Engineer: The target is a DUF4926 domain-containing protein from Cyanobacteriota: MIEPQLFDVIELLVDLPEFNLSLGARGAIVDCYSDGNYEIEFSDRDGETIALCTLSSNQFVVVWQAQTKRWLLVSEQLATVVDRLSEEEQKQVLNFALSLCQK

The starting binder is an antibody Fv, numbered sequentially along each chain: VH: EVQLVQSGAEVKKPGSSVKVSCKASGGTFRNSIFSWVRQAPGQGLEWMGGIAVLLDTANYAQKFQGRVTITADESTSTAYMELSSLRSEDTAVYYCARLETGGSLEISWGQGTLVTVSS VL: NFMLTQPHSVSESPGKTVTISCTRSSGNIGDGYLYWYQQRPGSAPTTVIYRNSNRASGVPDRFSGSIDSSSNSASLTISGLKTEDEADYYCQSLSVFGAIMVFGGGTKLTVL

The two are predicted to dock like this:
């Protein structure tokens, strides 16, 4: 399981219209709070900050891990998201993945 | 208690280099961002660059790009700033500042290091 | 790229309230964290306000910081002004991930 850590780069799993941010936007973890929430800094192409948001781990997925300085594989990201799902939802994901394998 | 202790004052000739150290105590060194800020006599604070220790990556102000190198050594809990090709206008007090992440995001300042560049 | 503009100097009498402004030239003031530093003559700066409005350890509650989206500015307010508050004050915007600091030009506060 990938635990979000300081300076990890994340991708949003939700829209945040109050910050003018869409699903898939990338930001960096700049603080980890004791309640399990995270402060995320979103930047434009020039490195200027465009939003600072407090998010819970179910609102994003880590895509780049600072401690190892590597991009996470899609399979690793998927495992993290799936681990948050109920057993029934996990079966639905498994069934979908199996249907892709039949092609 | 977070403390930053900088190396002592230096007198340098034009064209030489200076390397200022900033020894940190307290907190978690690897979670820190160290910034270097200078102040010429009678002038304001000027950011030179900074380093995120965990990432081992530094960013530099455009004015200093190519002349400044900022590094950190986890084994000694010390950050460094080296400024090359010194000119008389580089005469200033050089400060390190530490942003400790994983907490308050407060910034602590070192005592300053006077670097005098004269012929 | 942006600049932070502060008045060169402000003055006020003991016991009164002073506000020091810090205006951002482009982008939004709230996009980065805003810091305020106090620097007395011959001394290193010390942090007064971190992350827009939080007082640093040991800073009296008569110091307060705020940001204002409509004027694209930050403010440091010192109430109950004391002669010991006479110092230079700097605002600074922080981009944490990039480790980028942008400083205002500084404001000399005189307590008359």

Where does it sit?

Analyst: Every structure here, and every gain, loss or tie, is computed rather than measured. The heavy chain covers target Leu6, Phe7 and Trp64. The light chain reaches Phe7 too, along with target Val30, Glu39, Glu41, Thr49 and Leu52. Both meet target Asp31. Each variant is compared with the template, the best design so far.

Engineer: What does heavy glycine 102 to leucine do?

Analyst: The glycine, in CDR-H3, makes a backbone hydrogen bond to target Asp31. The swap is predicted to weaken binding. No reliable pose emerges, so the cause is unclear.

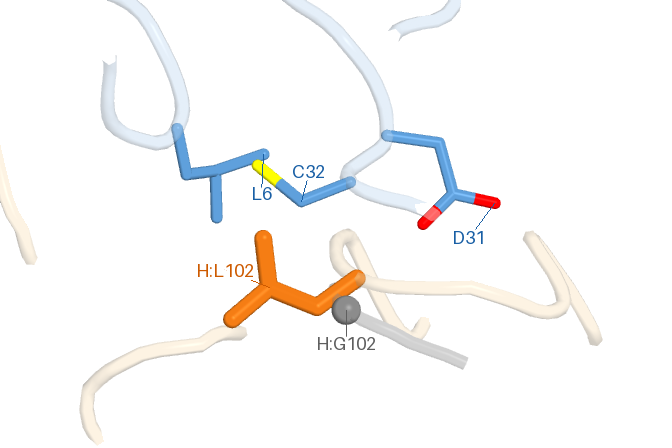
Heavy glycine 102 to leucine, overlaid on the template's pose, with the old residue gray, the new one orange, and target Leu6, Asp31 and Cys32 blue. In every panel, a dashed line is a polar contact in that particular model; the description keeps to bonds found in a majority of the models.

Engineer: And light aspartate 31 to glutamate?

Analyst: This CDR-L1 aspartate grazes the target from Thr49 to Leu52. The variant scores below the template, with an uncertain pose. Since the charge is unchanged, the extra length may be responsible.

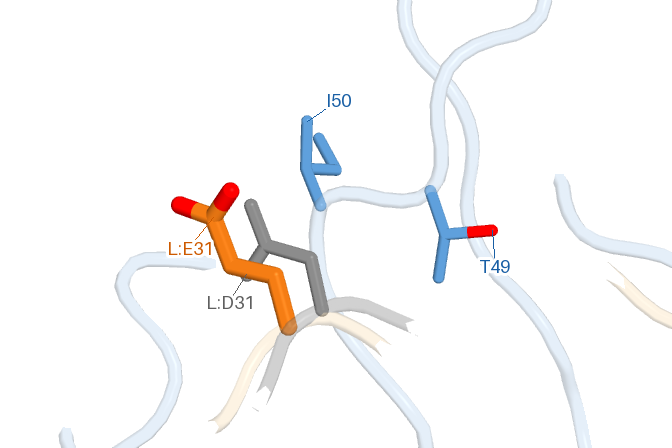
Light aspartate 31 to glutamate, beside target Thr49 and Ile50.

Engineer: Heavy asparagine 31 to phenylalanine?

Analyst: The asparagine, in CDR-H1, rests against target Leu6. Phenylalanine is predicted to weaken binding. A ring could suit a leucine neighbor, and without a dependable pose the loss goes unexplained.

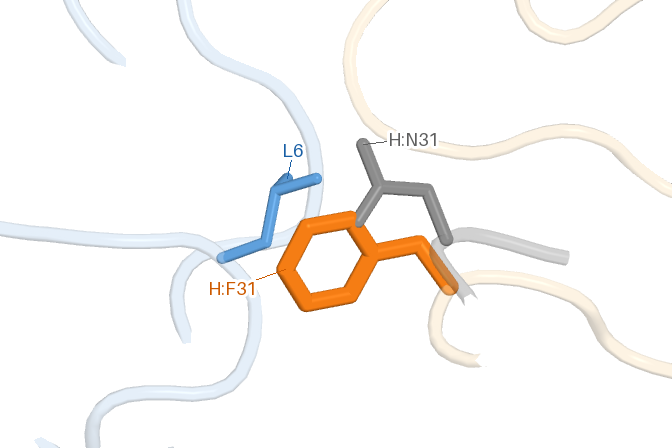
Heavy asparagine 31 to phenylalanine, beside target Leu6.

Engineer: What about heavy glycine 102 to lysine?

Analyst: This again replaces the glycine bonded to target Asp31, and it scores below the template. The pose is unsettled, but a positive charge near that acid is apparently not enough.

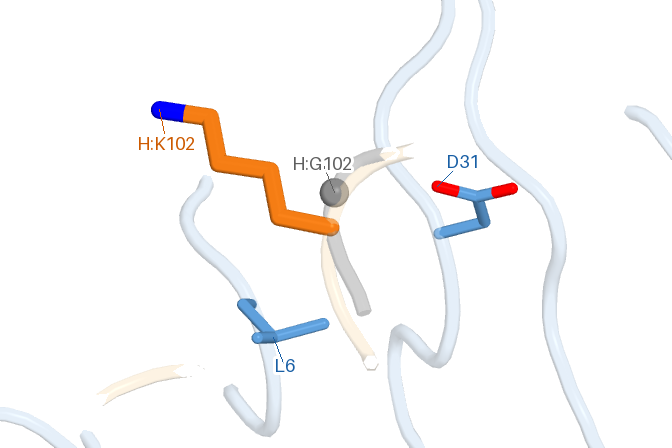
Heavy glycine 102 to lysine, overlaid on the template's pose near target Leu6 and Asp31.

Engineer: Heavy asparagine 31 to glutamine, with heavy aspartate 56 to leucine?

Analyst: The asparagine touches target Leu6, while the aspartate, in CDR-H2, brushes target Lys69. Together the swaps are predicted to weaken binding. The variant cannot be placed reliably, and neither swap can be blamed alone.

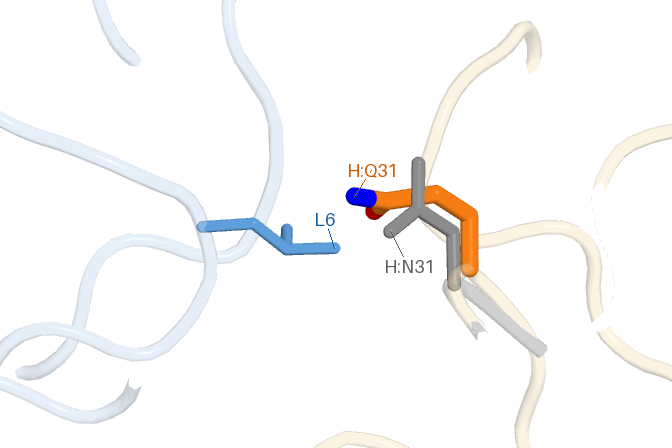
Heavy asparagine 31 to glutamine, overlaid on the template's pose near target Leu6.

Engineer: Light phenylalanine 97 to lysine?

Analyst: This CDR-L3 ring lies against target Phe7 and Ala28, and its backbone hydrogen-bonds to target Glu41. Lysine scores below the template. Its placement is uncertain, but a charged group probably suits that hydrophobic patch poorly.

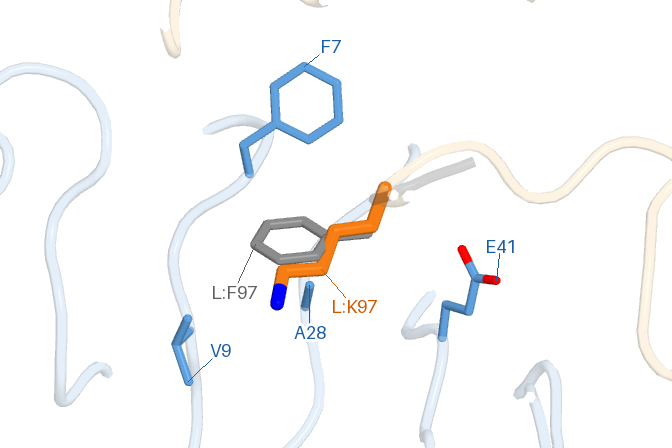
Light phenylalanine 97 to lysine, among target Phe7, Val9, Ala28 and Glu41.

Engineer: Heavy threonine 101 to proline?

Analyst: The threonine, in CDR-H3, sits against target Leu6. Proline is predicted to strengthen binding, and this variant becomes the template. The Leu6 contact stays, while heavy Leu105 loses its packing against target Asp31. Proline restricts the backbone, so it may hold the loop in a useful shape.

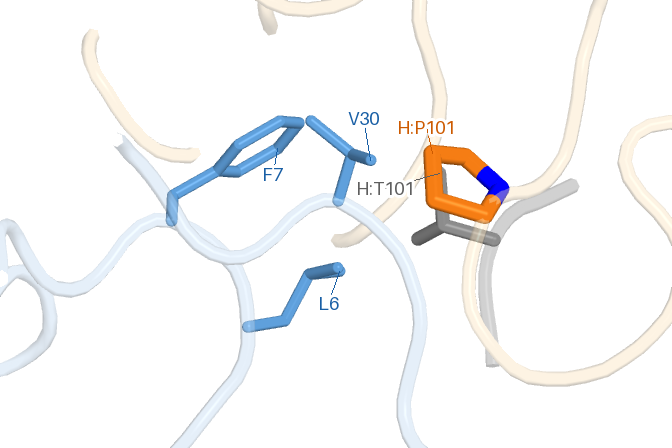
Heavy threonine 101 to proline, near target Leu6, Phe7 and Val30.

Engineer: Heavy leucine 54 to valine, with light isoleucine 100 to lysine?

Analyst: The leucine, in CDR-H2, meets target Phe7, and the isoleucine, in CDR-L3, meets target Gly47. The variant scores about level with the template, which stays. Valine still reaches Phe7, while lysine only skims target Glu48, perhaps too loosely for the opposite charges to help.

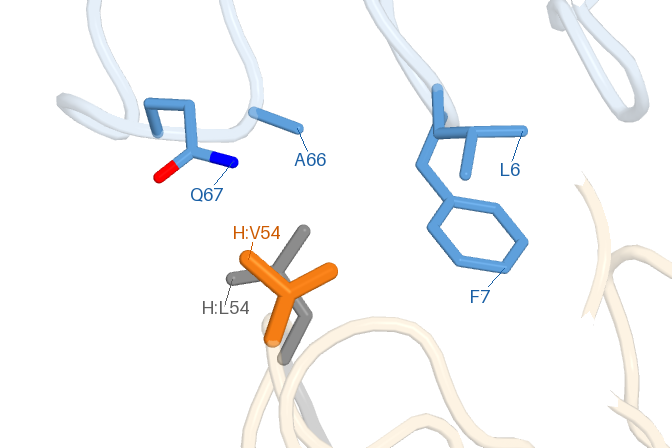
Heavy leucine 54 to valine, near target Leu6, Phe7, Ala66 and Gln67.

Engineer: How about light tyrosine 33 to glutamate?

Analyst: This CDR-L1 tyrosine hydrogen-bonds to target Glu39 and lies against both it and target Leu52. The variant scores far below the template. There is no trustworthy pose, but losing the ring and setting an acid beside Glu39 would plausibly both hurt.

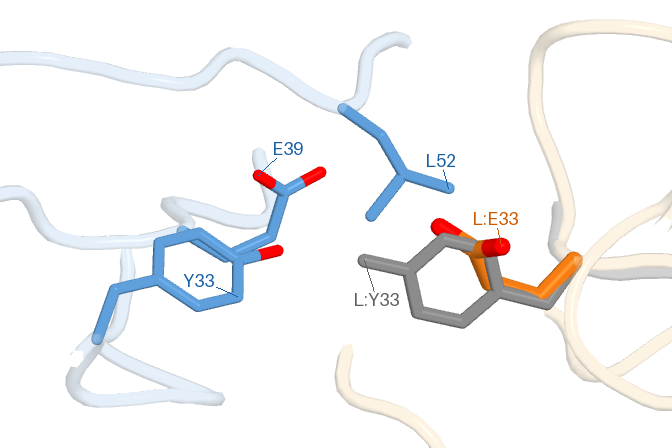
Light tyrosine 33 to glutamate, overlaid on the template's pose near target Tyr33, Glu39 and Leu52.

Engineer: Light aspartate 31 to asparagine?

Analyst: In the current template, the aspartate rests on target Ile50. The swap is predicted to strengthen binding and is carried forward. Asparagine keeps that contact with nearly the same shape, so the likely benefit is shedding a negative charge near an acidic surface. Glutamate, which keeps the charge, offers no such relief.

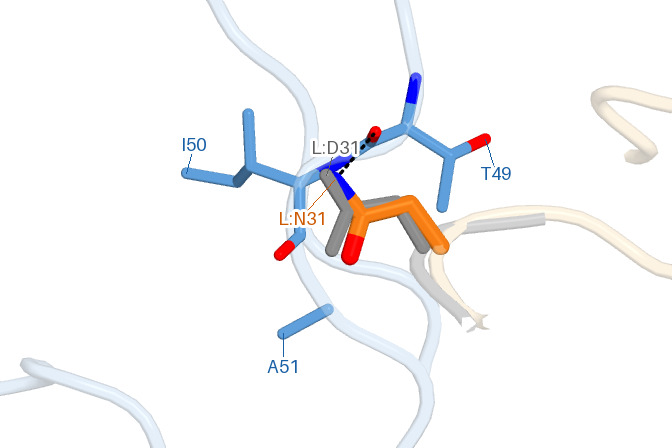
Light aspartate 31 to asparagine, beside target Thr49, Ile50 and Ala51.

Engineer: Heavy arginine 30 to serine, with light glycine 32 to threonine?

Analyst: The arginine, in CDR-H1, just reaches target Gln67, and the glycine, in CDR-L1, grazes target Thr49 and Leu52. Predicted binding is about unchanged, so the template stays. Serine has no lasting target contact, while threonine settles against Thr49. Light Asn31 trades its contact with target Ile50 for a backbone hydrogen bond to Leu52, and light Tyr33 gains packing against target Glu39, but light Arg24 loses a salt bridge to target Glu48. These changes may cancel.

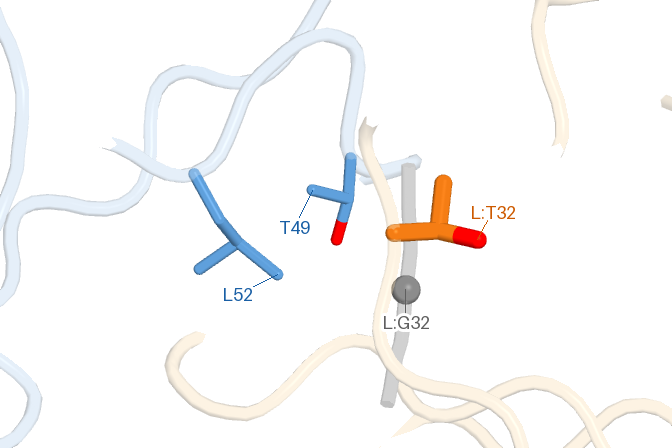
Light glycine 32 to threonine, beside target Thr49 and Leu52.

Engineer: What does heavy glycine 102 to leucine do on this template?

Analyst: The glycine still bonds through its backbone to target Asp31. The variant scores roughly even with the template and is not kept. Leucine lies against target Leu6, Asp31 and Cys32, and light Tyr33 gains packing against target Glu39. The contacts do not explain why this brings no gain.

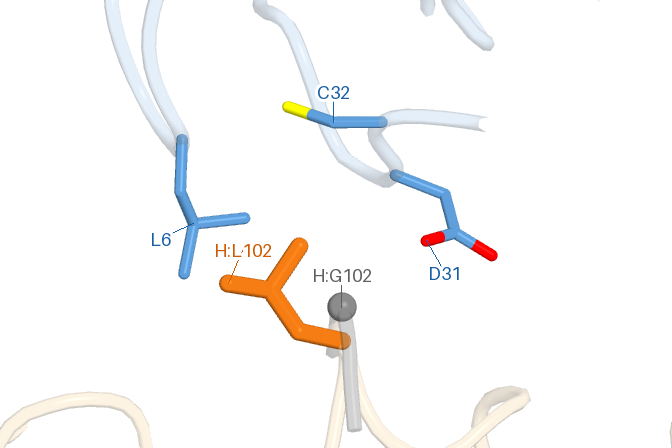
Heavy glycine 102 to leucine, near target Leu6, Asp31 and Cys32.

Engineer: Heavy isoleucine 33 to tryptophan, with light serine 95 to leucine?

Analyst: The isoleucine, in CDR-H1, touches target Phe7, and the serine, in CDR-L3, hydrogen-bonds to target Thr49. The pair is predicted to weaken binding greatly and yields no reliable pose. Both swaps add bulk and one removes a bonding hydroxyl, so either or both could be responsible.

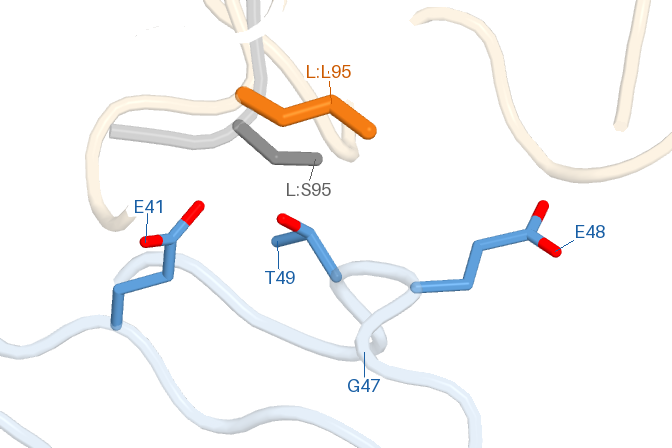
Light serine 95 to leucine, among target Glu41, Gly47, Glu48 and Thr49.

Engineer: Heavy arginine 30 to leucine, with heavy proline 101 to methionine?

Analyst: The arginine brushes target Gln67, and the proline rests on target Leu6. This variant scores below the template. Leucine finds no stable partner. Methionine reaches target Leu6, Phe7 and Val30, while heavy Asn31 loses Leu6. Proline's rigidity may matter more than wider packing, though the two swaps cannot be separated.

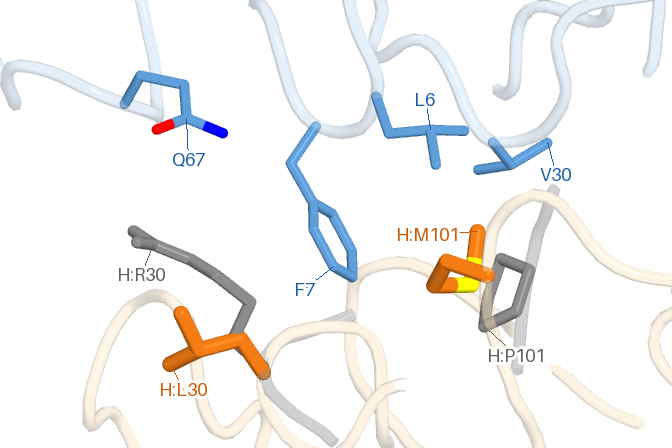
Heavy proline 101 to methionine and heavy arginine 30 to leucine, with target Leu6, Phe7, Val30 and Gln67.

Engineer: Light valine 96 to tryptophan?

Analyst: This CDR-L3 valine fits against target Val30, with a backbone hydrogen bond to target Glu41. Tryptophan is predicted to weaken binding. The bond survives, but the Val30 packing goes, and light Asn1, Phe2 and Arg24 lose their contacts with target Glu48. The large ring probably shifts this edge of the interface.

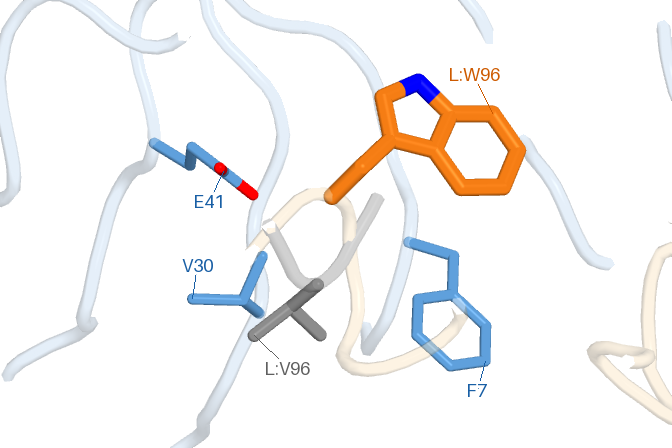
Light valine 96 to tryptophan, near target Phe7, Val30 and Glu41.

Engineer: Heavy leucine 105 to lysine, with light glycine 32 to threonine?

Analyst: The leucine, in CDR-H3, hardly reaches target Asp31, and the glycine skims target Thr49 and Leu52. The variant scores above the template and replaces it. Lysine forms a salt bridge with Asp31, and threonine rests against Thr49. Heavy Pro101 shifts from target Leu6 to Phe7, and light Asn31 from target Ile50 to Phe19. Light Arg24 loses its bridge to target Glu48, and heavy Arg30 nears the like charge of target Lys69. The new salt bridge is a plausible cause of the gain, but no variant isolates either swap.

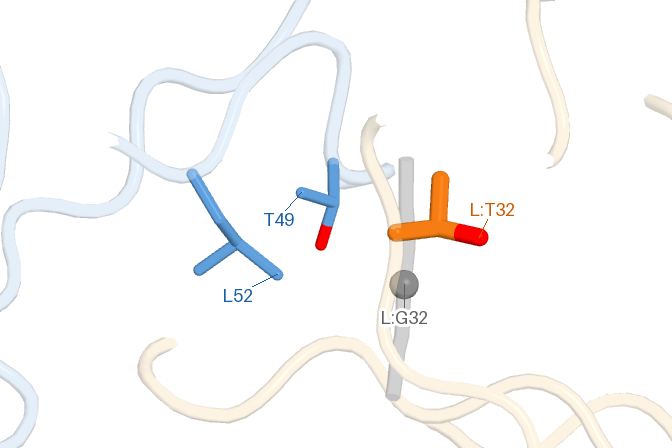
Light glycine 32 to threonine, with target Thr49 and Leu52.

Engineer: And heavy glycine 102 to leucine on this template?

Analyst: Here the glycine only grazes target Asp31. The swap is predicted to strengthen binding and is kept. Leucine covers target Leu6, Asp31 and Cys32, and heavy Pro101 returns from target Phe7 to Leu6. The same swap thus scores below, level with and above successive templates, so its surroundings seem to decide. Perhaps proline shapes the loop to accept it, and now there is no glycine hydrogen bond to give up.

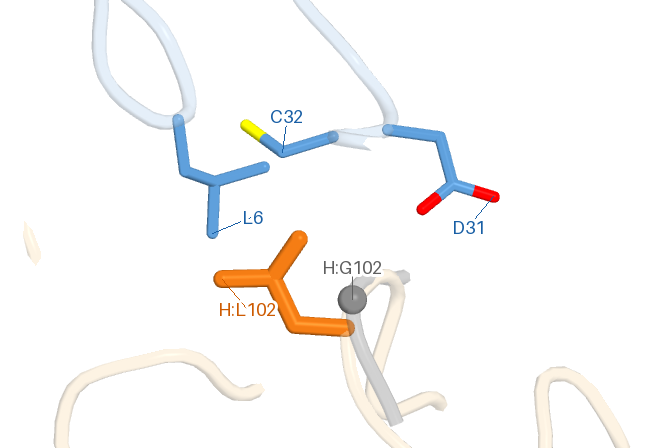
Heavy glycine 102 to leucine, with target Leu6, Asp31 and Cys32.

Engineer: Which design ranks highest overall?

Analyst: That variant, which scores far above the start and has a confidently predicted interface. It carries heavy Pro101, Leu102 and Lys105 with light Asn31 and Thr32: VH: EVQLVQSGAEVKKPGSSVKVSCKASGGTFRNSIFSWVRQAPGQGLEWMGGIAVLLDTANYAQKFQGRVTITADESTSTAYMELSSLRSEDTAVYYCARLEPLGSKEISWGQGTLVTVSS VL: NFMLTQPHSVSESPGKTVTISCTRSSGNIGNTYLYWYQQRPGSAPTTVIYRNSNRASGVPDRFSGSIDSSSNSASLTISGLKTEDEADYYCQSLSVFGAIMVFGGGTKLTVL

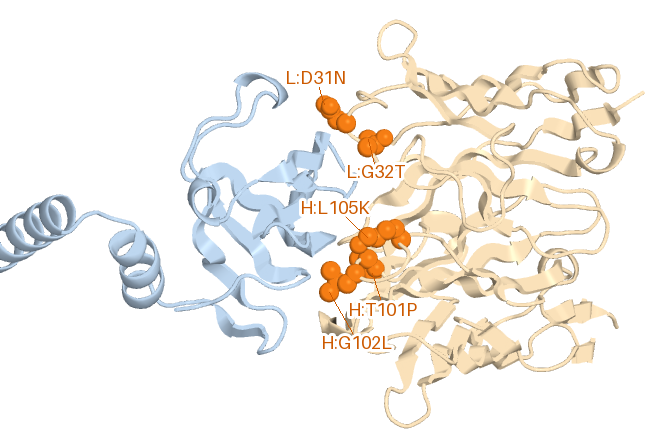
The whole final complex, with the target pale blue, the binder pale orange and the side chains that differ from the start as orange spheres.

Engineer: So what does this target want from a binder?

Analyst: The predictions favor hydrophobic cover for target Leu6, Phe7 and Val30, supplied by heavy Ile33, Leu54 and Leu55 and light Val96 and Phe97. In CDR-H3, they favor a rigid proline at 101 and, once the other swaps are present, leucine at 102. Heavy Lys105, which joins light Arg51 at target Asp31, is favored together with light Thr32. Along target Thr49 to Leu52, the preferred design also has neutral light Asn31, aromatic light Tyr33 and small, polar light Ser95.

They argue against acids at light 31 and 33, lysine at light 97, tryptophan at light 96, phenylalanine at heavy 31, and enlarging heavy 33 and light 95 together. A swap that scores poorly on one template may still be favored once its neighbors change.